# Fitting a nanobody to a retrotransposon Pol polyprotein

An exposed hydrophobic patch ringed by charges poses an awkward problem: a binder must cover it without stranding its polar neighbours. Such a patch lay on a helix of this target, a segment of the retrovirus-related Pol polyprotein from transposon TNT 1-94 of *Araneus ventricosus*. All structures and binding effects here were computed and would need testing at the bench.

Target: MAESQARIETLSKSNFETWKLQMEAVLIKNDRFKYLSEVAPPPEPKEAYDSWKIEDSRTKADLILCIQPSELKLVKNCLTAKDMWEKLESTYQSKGPARKANLLKSLLQLKMETGSE

Starting nanobody: DVQLVESGGGLVQPGGSLRLSCAYSGSFDILVIMDWYRQAPGKERELVAGIPLFAEDPADSTNYADSVKGRFTISRDSAKNTVYLQMNSLKPEDTAVYYCNAKGQRDGYARTYWGQGTQVTVSS

Computed backbone of the complex, before any changes:
Amino acid sequence: MAESQARIETLSKSNFETWKLQMEAVLIKNDRFKYLSEVAPPPEPKEAYDSWKIEDSRTKADLILCIQPSELKLVKNCLTAKDMWEKLESTYQSKGPARKANLLKSLLQLKMETGSE
Amino acid sequence: DVQLVESGGGLVQPGGSLRLSCAYSGSFDILVIMDWYRQAPGKERELVAGIPLFAEDPADSTNYADSVKGRFTISRDSAKNTVYLQMNSLKPEDTAVYYCNAKGQRDGYARTYWGQGTQVTVSS
Repeated sequence: MAESQARIETLSKSNFETWKLQMEAVLIKNDRFKYLSEVAPPPEPKEAYDSWKIEDSRTKADLILCIQPSELKLVKNCLTAKDMWEKLESTYQSKGPARKANLLKSLLQLKMETGSE
Repeated sequence: DVQLVESGGGLVQPGGSLRLSCAYSGSFDILVIMDWYRQAPGKERELVAGIPLFAEDPADSTNYADSVKGRFTISRDSAKNTVYLQMNSLKPEDTAVYYCNAKGQRDGYARTYWGQGTQVTVSS
């Protein structure tokens, strides 16, 4: 039996800024970062659309893999990785004092966790 | 702990069929995607097929390497905790060790698991 682990702390209400940096790095490494901002191509030609849809779906999987189950309800109805990312940013990118305090606490406690790669 | 066990490999003639099974066990908080990879001697491991387990329509979200499209089908039986790879119209170039791969969450972390592999040999 072979086992390999990559460790990324999943998204919670308190770790968005750190989680975002880690998530972006993972998607860059997987060549999927562009699907966070890319508009869906037209349905024709079908081959190009289908190829995009596969990569978009795998990008959604990468995001879901890194989101705590309790937070998945926020993104369960998003059709694309871009929609998911925008929803996450709009929800967790705080302007309020309480979120700023939690961010500062998290940054002061920040530890780099690295998986094999 | 999480375990993946592949079975169903073997020796088959060109044009033949095999069905690989990957039984998964252990605790996931959520299982997100399962993939089949293969590695031929002297080559890098390559993705063969994948099935997202969160998708509303897995058929729309399954994917295949170009070299196996139309010949291989990935599927899931969630009641048996098993993912299958149906391989039809097998060719000598399909000869490889086939690996099951699972990605999921456990204990607040994203995790990746590999099986030990099962040999497929296509030879006349």

Numbering runs sequentially along each chain, without an antibody scheme. Initially, CDR1 and CDR2 covered the target's helical A61, I64 and L65, while CDR3 ran alongside its N-terminal loop. Each trial altered the template, meaning the best nanobody so far.

## The helix rim and the N-terminal loop

Trial 1 combined I30R in CDR1 with F54N in CDR2. I30 had rested on target P69, and F54 on target K60, A61 and I64. In this binder, the pair boosted predicted binding and was carried forward. R30 still met P69, plausibly through its aliphatic stem, N54 made no lasting contact, and binder I33 now reached A61. Neither substitution could be credited separately.

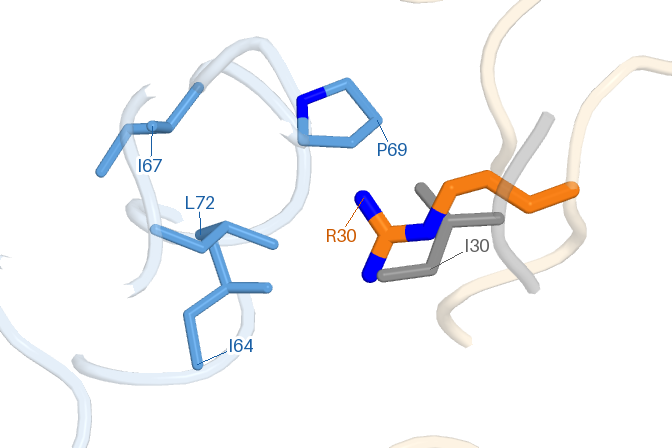
I30R near target I64, I67, P69 and L72, with the old side chain gray, the new one orange and target residues blue. In every panel, a dashed line is a polar contact in that particular model; the text counts only contacts that most of the models share.

Trial 2 made G108D in CDR3, where glycine hydrogen-bonded through its backbone to target T10. According to the prediction, the variant bound about as well as the template, which stayed. Aspartate preserved those bonds, suggesting that the main chain mattered most here.

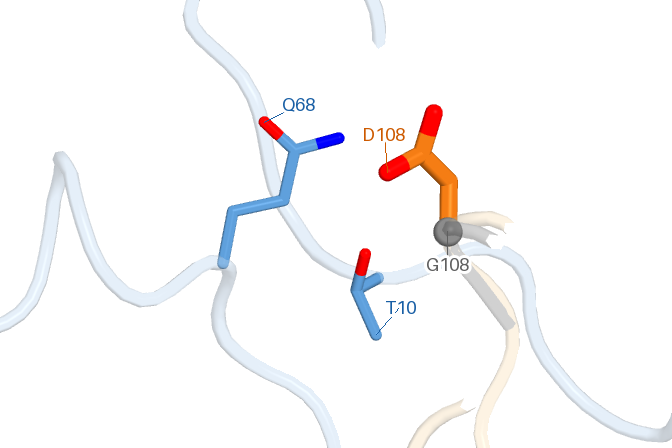
G108D beside target T10 and Q68.

Trial 3 paired D35Y in CDR1 with Y109F in CDR3. D35 had formed a salt bridge with target R58, and Y109 had lain along target R7, I8 and E9. Adopting both gave a predicted improvement, and this became the template. The pose shifted: Y35 leaned against R58, binder Y37 hydrogen-bonded to it, and binder D57 reached target I64, while F109 kept its neighbours. Repacking may have outweighed the lost salt bridge.

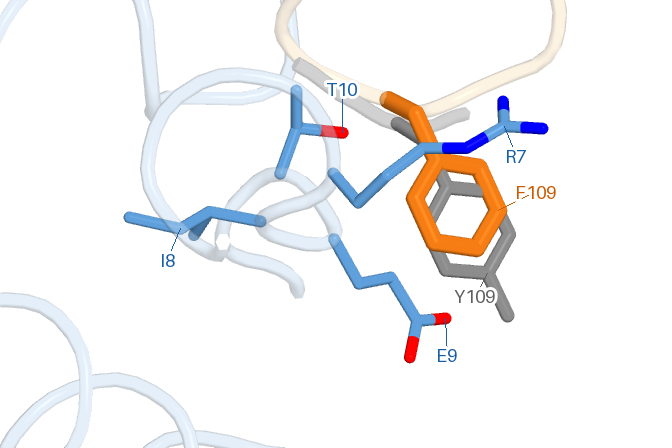
Y109F against target R7, I8, E9 and T10.

## CDR1 and CDR2 over the helix

Trial 4 tried N54F, restoring phenylalanine where asparagine had no steady partner. Predicted binding fell sharply, and no reliable complex emerged. The ring accommodated at the start perhaps no longer fitted the shifted pose.

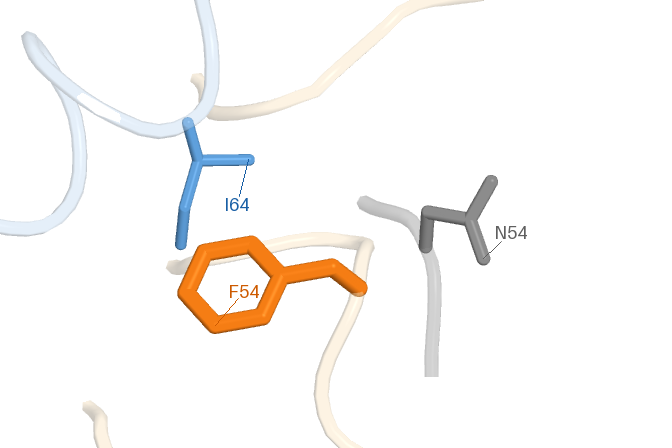
N54F, overlaid on the template's pose, near target I64.

Trial 5 joined V32Y, at a CDR1 valine touching target L65, with E56Q, at a CDR2 glutamate lacking stable contacts. The variant was predicted to bind far worse than the template and could not be placed confidently. Tyrosine may have crowded the helix, or the lost charge may have mattered.

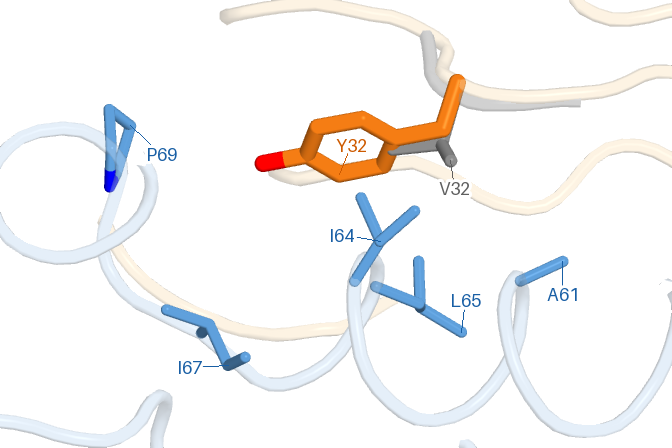
V32Y, overlaid on the template's pose, among target A61, I64, L65, I67 and P69.

Trial 6 combined R30P with R111K in CDR3. R30 now only grazed target I64, P69 and L72, and R111 sat near the like-charged target R7. Together they brought a large predicted loss, leaving the pose uncertain. Proline could have distorted CDR1, though lysine's share was unknown.

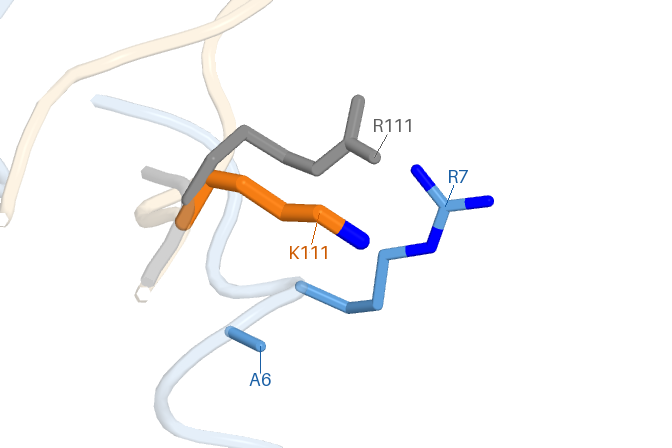
R111K, overlaid on the template's pose, near target A6 and R7.

Trial 7 made V32W and I33V, at the CDR1 residues covering target L65 and A61, respectively. They greatly reduced predicted binding, with no dependable docking. Enlarging one side chain while shortening its neighbour may have spoiled a close fit.

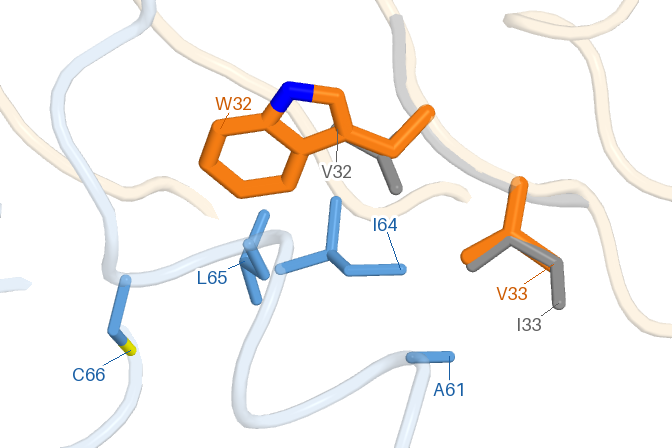
V32W and I33V, overlaid on the template's pose, with target A61, I64, L65 and C66.

## CDR3 and the charged flanks

Trial 8 introduced F109N where the ring lay along target R7 to E9. The prediction put this variant far below the template, without a trustworthy pose. A short, polar amide probably could not replace that broad nonpolar contact.

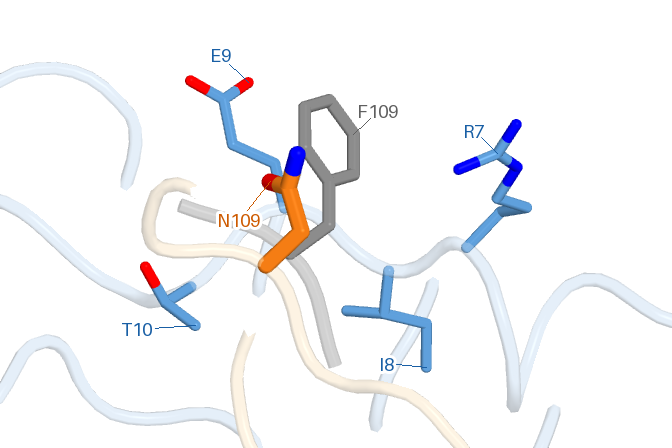
F109N, overlaid on the template's pose, beside target R7 to T10.

Trial 9 paired Y35G with G104K in CDR3. Y35 leaned on target R58, and G104 brushed target L65. The computed result was a large loss, with no convincing placement. Either a cavity at 35 or a bulky charge beside the leucine could have been responsible.

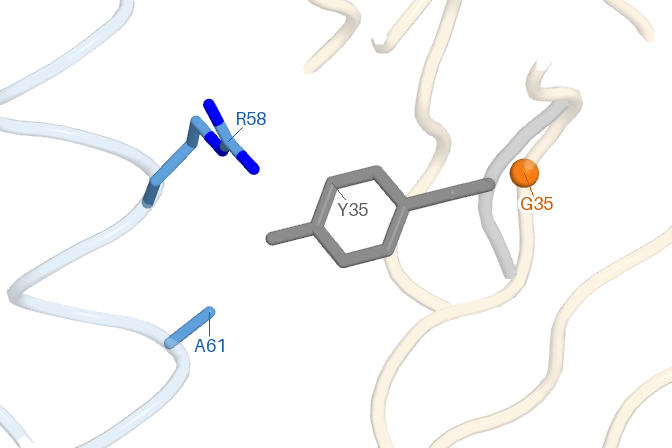
Y35G, overlaid on the template's pose, near target R58 and A61.

Trial 10 reversed a CDR3 charge with K103D. The lysine had formed a salt bridge with target D62 and touched L65, despite the target's positive R32 nearby. The substitution reduced predicted binding. Aspartate still touched L65 but faced D62 with a like charge, so repulsion had probably replaced attraction.

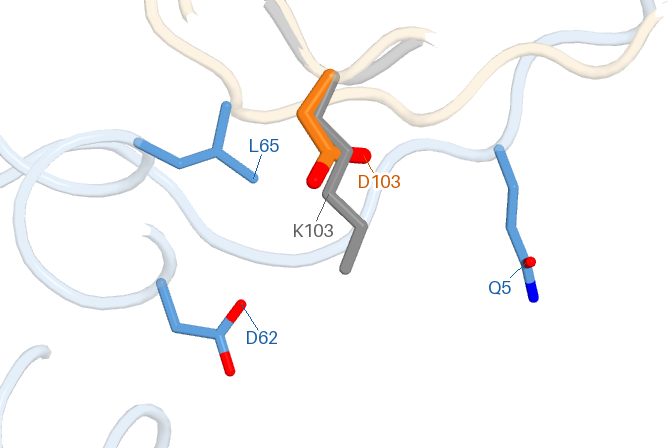
K103D with target Q5, D62 and L65.

Trial 11 tested E56H, at the CDR2 glutamate without a steady target partner. The variant was predicted to bind far worse, and its position was unresolved. Contacts did not explain this, although the glutamate might have supported the loop's shape or supplied longer-range attraction.

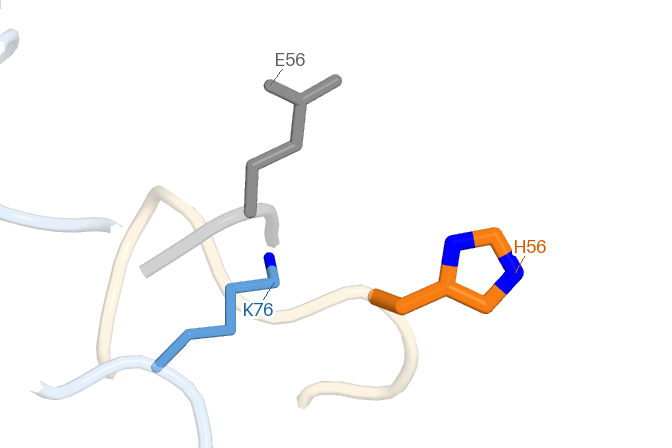
E56H, overlaid on the template's pose, near target K76.

Trial 12 placed I33K where isoleucine covered target A61. Lysine brought a steep predicted loss and no credible complex. Burying a charge against alanine's methyl group was probably costly.

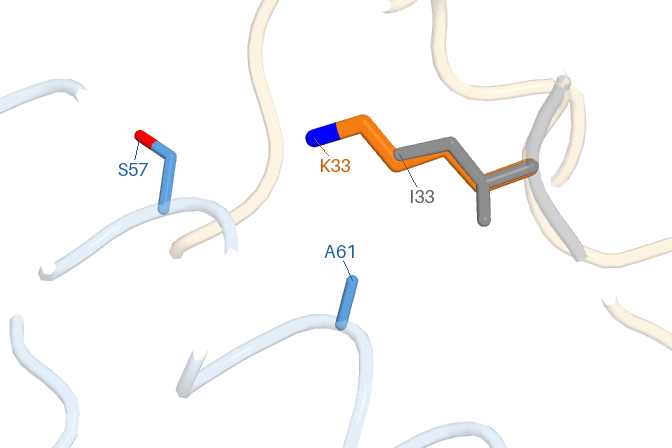
I33K, overlaid on the template's pose, near target S57 and A61.

Trial 13 made G104M, at the glycine skimming target L65. Predicted binding dropped greatly. A complex still formed, but methionine gained no real purchase on L65, while binder Y35 left target R58 and binder R30 hydrogen-bonded to the target's I67 backbone. CDR3 may have needed glycine's smallness or flexibility.

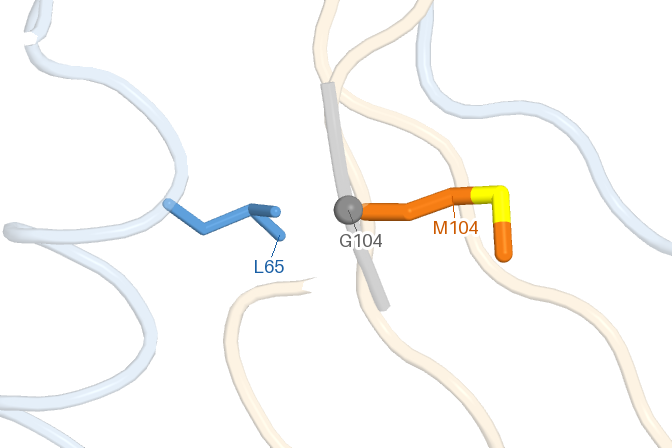
G104M beside target L65.

## The N-terminal segment and the hydrophobic face

Trial 14 introduced T112I in CDR3, where threonine had no persistent contact. The variant was predicted to bind better and became the template. Isoleucine only brushed target E3, S4 and Q5. Elsewhere, binder D60 settled against target S57 and K60, and binder Y35 lost its contact with R58. The benefit may have come indirectly, from a small reseating.

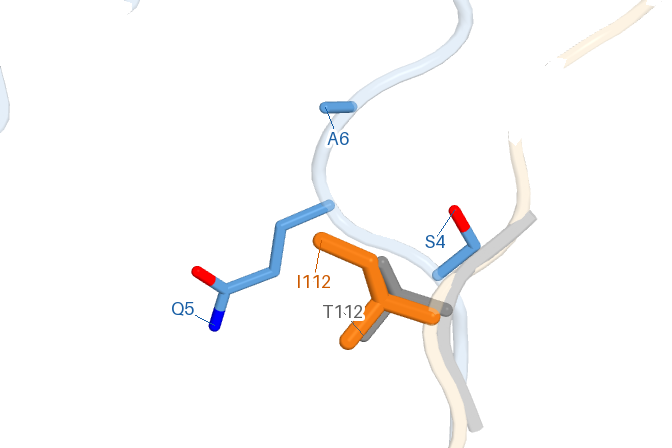
T112I near target S4, Q5 and A6.

Trial 15 tried F109M, again at the ring along target R7 to E9. The computed result was essentially no change, so phenylalanine stayed. Methionine covered the same residues, suggesting that nonpolar bulk mattered more than aromaticity.

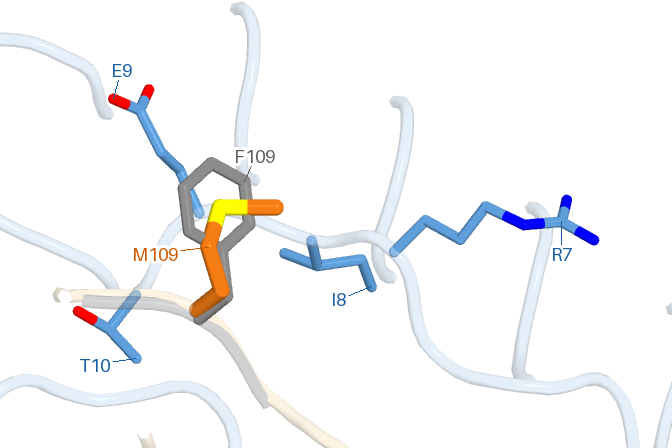
F109M along target R7 to T10.

Trial 16 combined L31I, at a CDR1 leucine without steady contacts, with I112T, at the isoleucine brushing target E3 to Q5. The pair reduced predicted binding. I31 found no partner, T112 grazed only Q5, and binder D60 lost its packing against target K60. This fitted a reversal of trial 14, though L31I may have contributed.

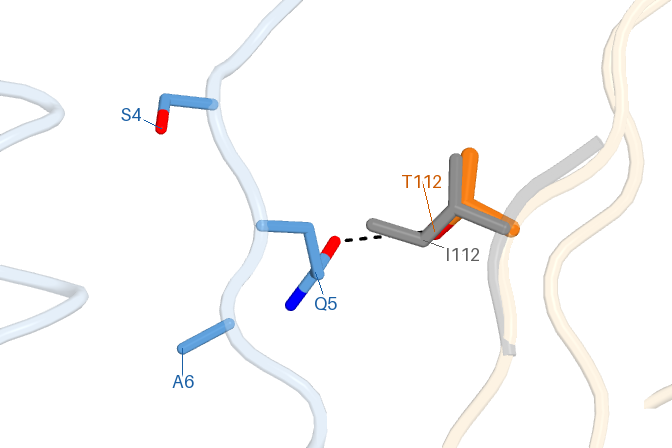
I112T near target S4, Q5 and A6.

Trial 17 repeated G104M on the current template, whose glycine still skimmed target L65. The variant was predicted to bind far worse. Methionine again made only a glancing contact, and binder P58 lost target V75 and M84, hinting that the disturbance had spread to CDR2.

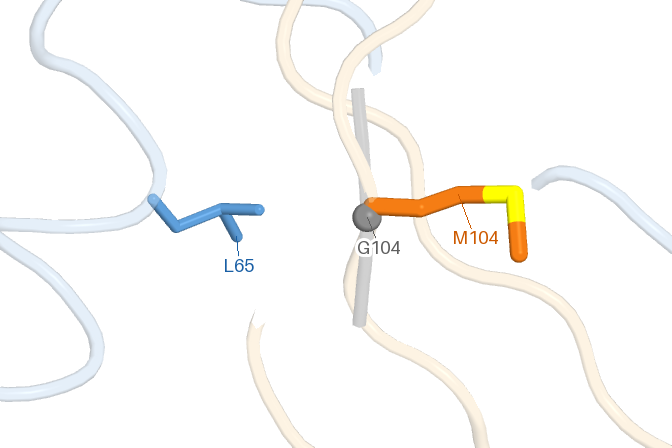
G104M next to target L65.

Trial 18 paired V32E with P58R in CDR2. V32 covered target L65, and P58 nestled among target I64, V75, K76 and M84. The outcome was a large predicted loss, with no settled pose. Both put charges on largely nonpolar surfaces, so either might have sufficed.

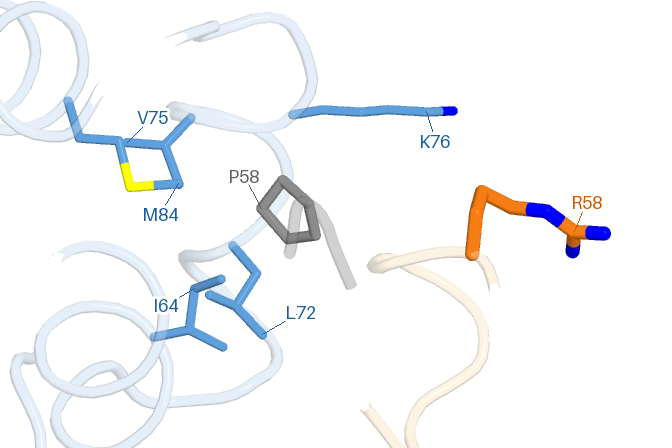
P58R, overlaid on the template's pose, among target I64, L72, V75, K76 and M84.

## The whole interface

The best design came from trial 14 and carried I30R, D35Y, F54N, Y109F and T112I. It had a confidently modelled interface and was predicted to bind far better than the start.

Final nanobody: DVQLVESGGGLVQPGGSLRLSCAYSGSFDRLVIMYWYRQAPGKERELVAGIPLNAEDPADSTNYADSVKGRFTISRDSAKNTVYLQMNSLKPEDTAVYYCNAKGQRDGFARIYWGQGTQVTVSS

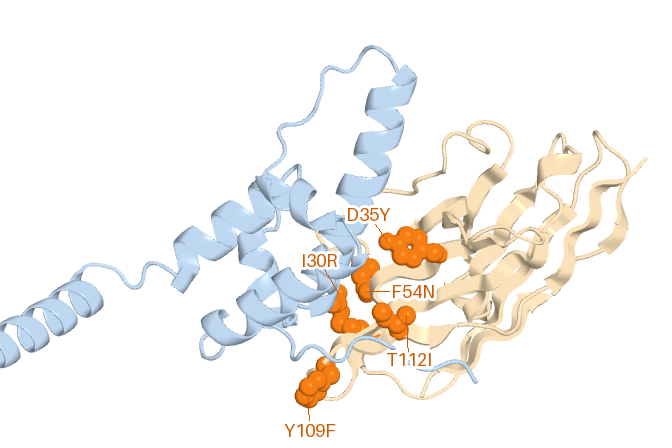
The final complex, with the target pale blue, the binder pale orange and side chains differing from the start as orange spheres.

The predictions favored compact nonpolar side chains over the target's hydrophobic face: binder V32 on L65, I33 on A61, and P58 against I64, V75 and M84, although 32 and 58 were never varied alone. Along the target's N-terminal loop, they favored backbone hydrogen bonds from binder 108 and 110, phenylalanine or methionine at 109, and isoleucine over threonine at 112.

Around the rim, the predictions favored binder K103 opposite target D62. The final model also paired binder D60 with target K53 and K60, and binder Y37 with target R58, though neither position was tested. Binder N54, E56 and G104 were best retained despite making little contact. The changes to avoid were charge on the hydrophobic face, an acid at 103, bulk at 104, a short polar residue at 109 and, in this pose, phenylalanine at 54.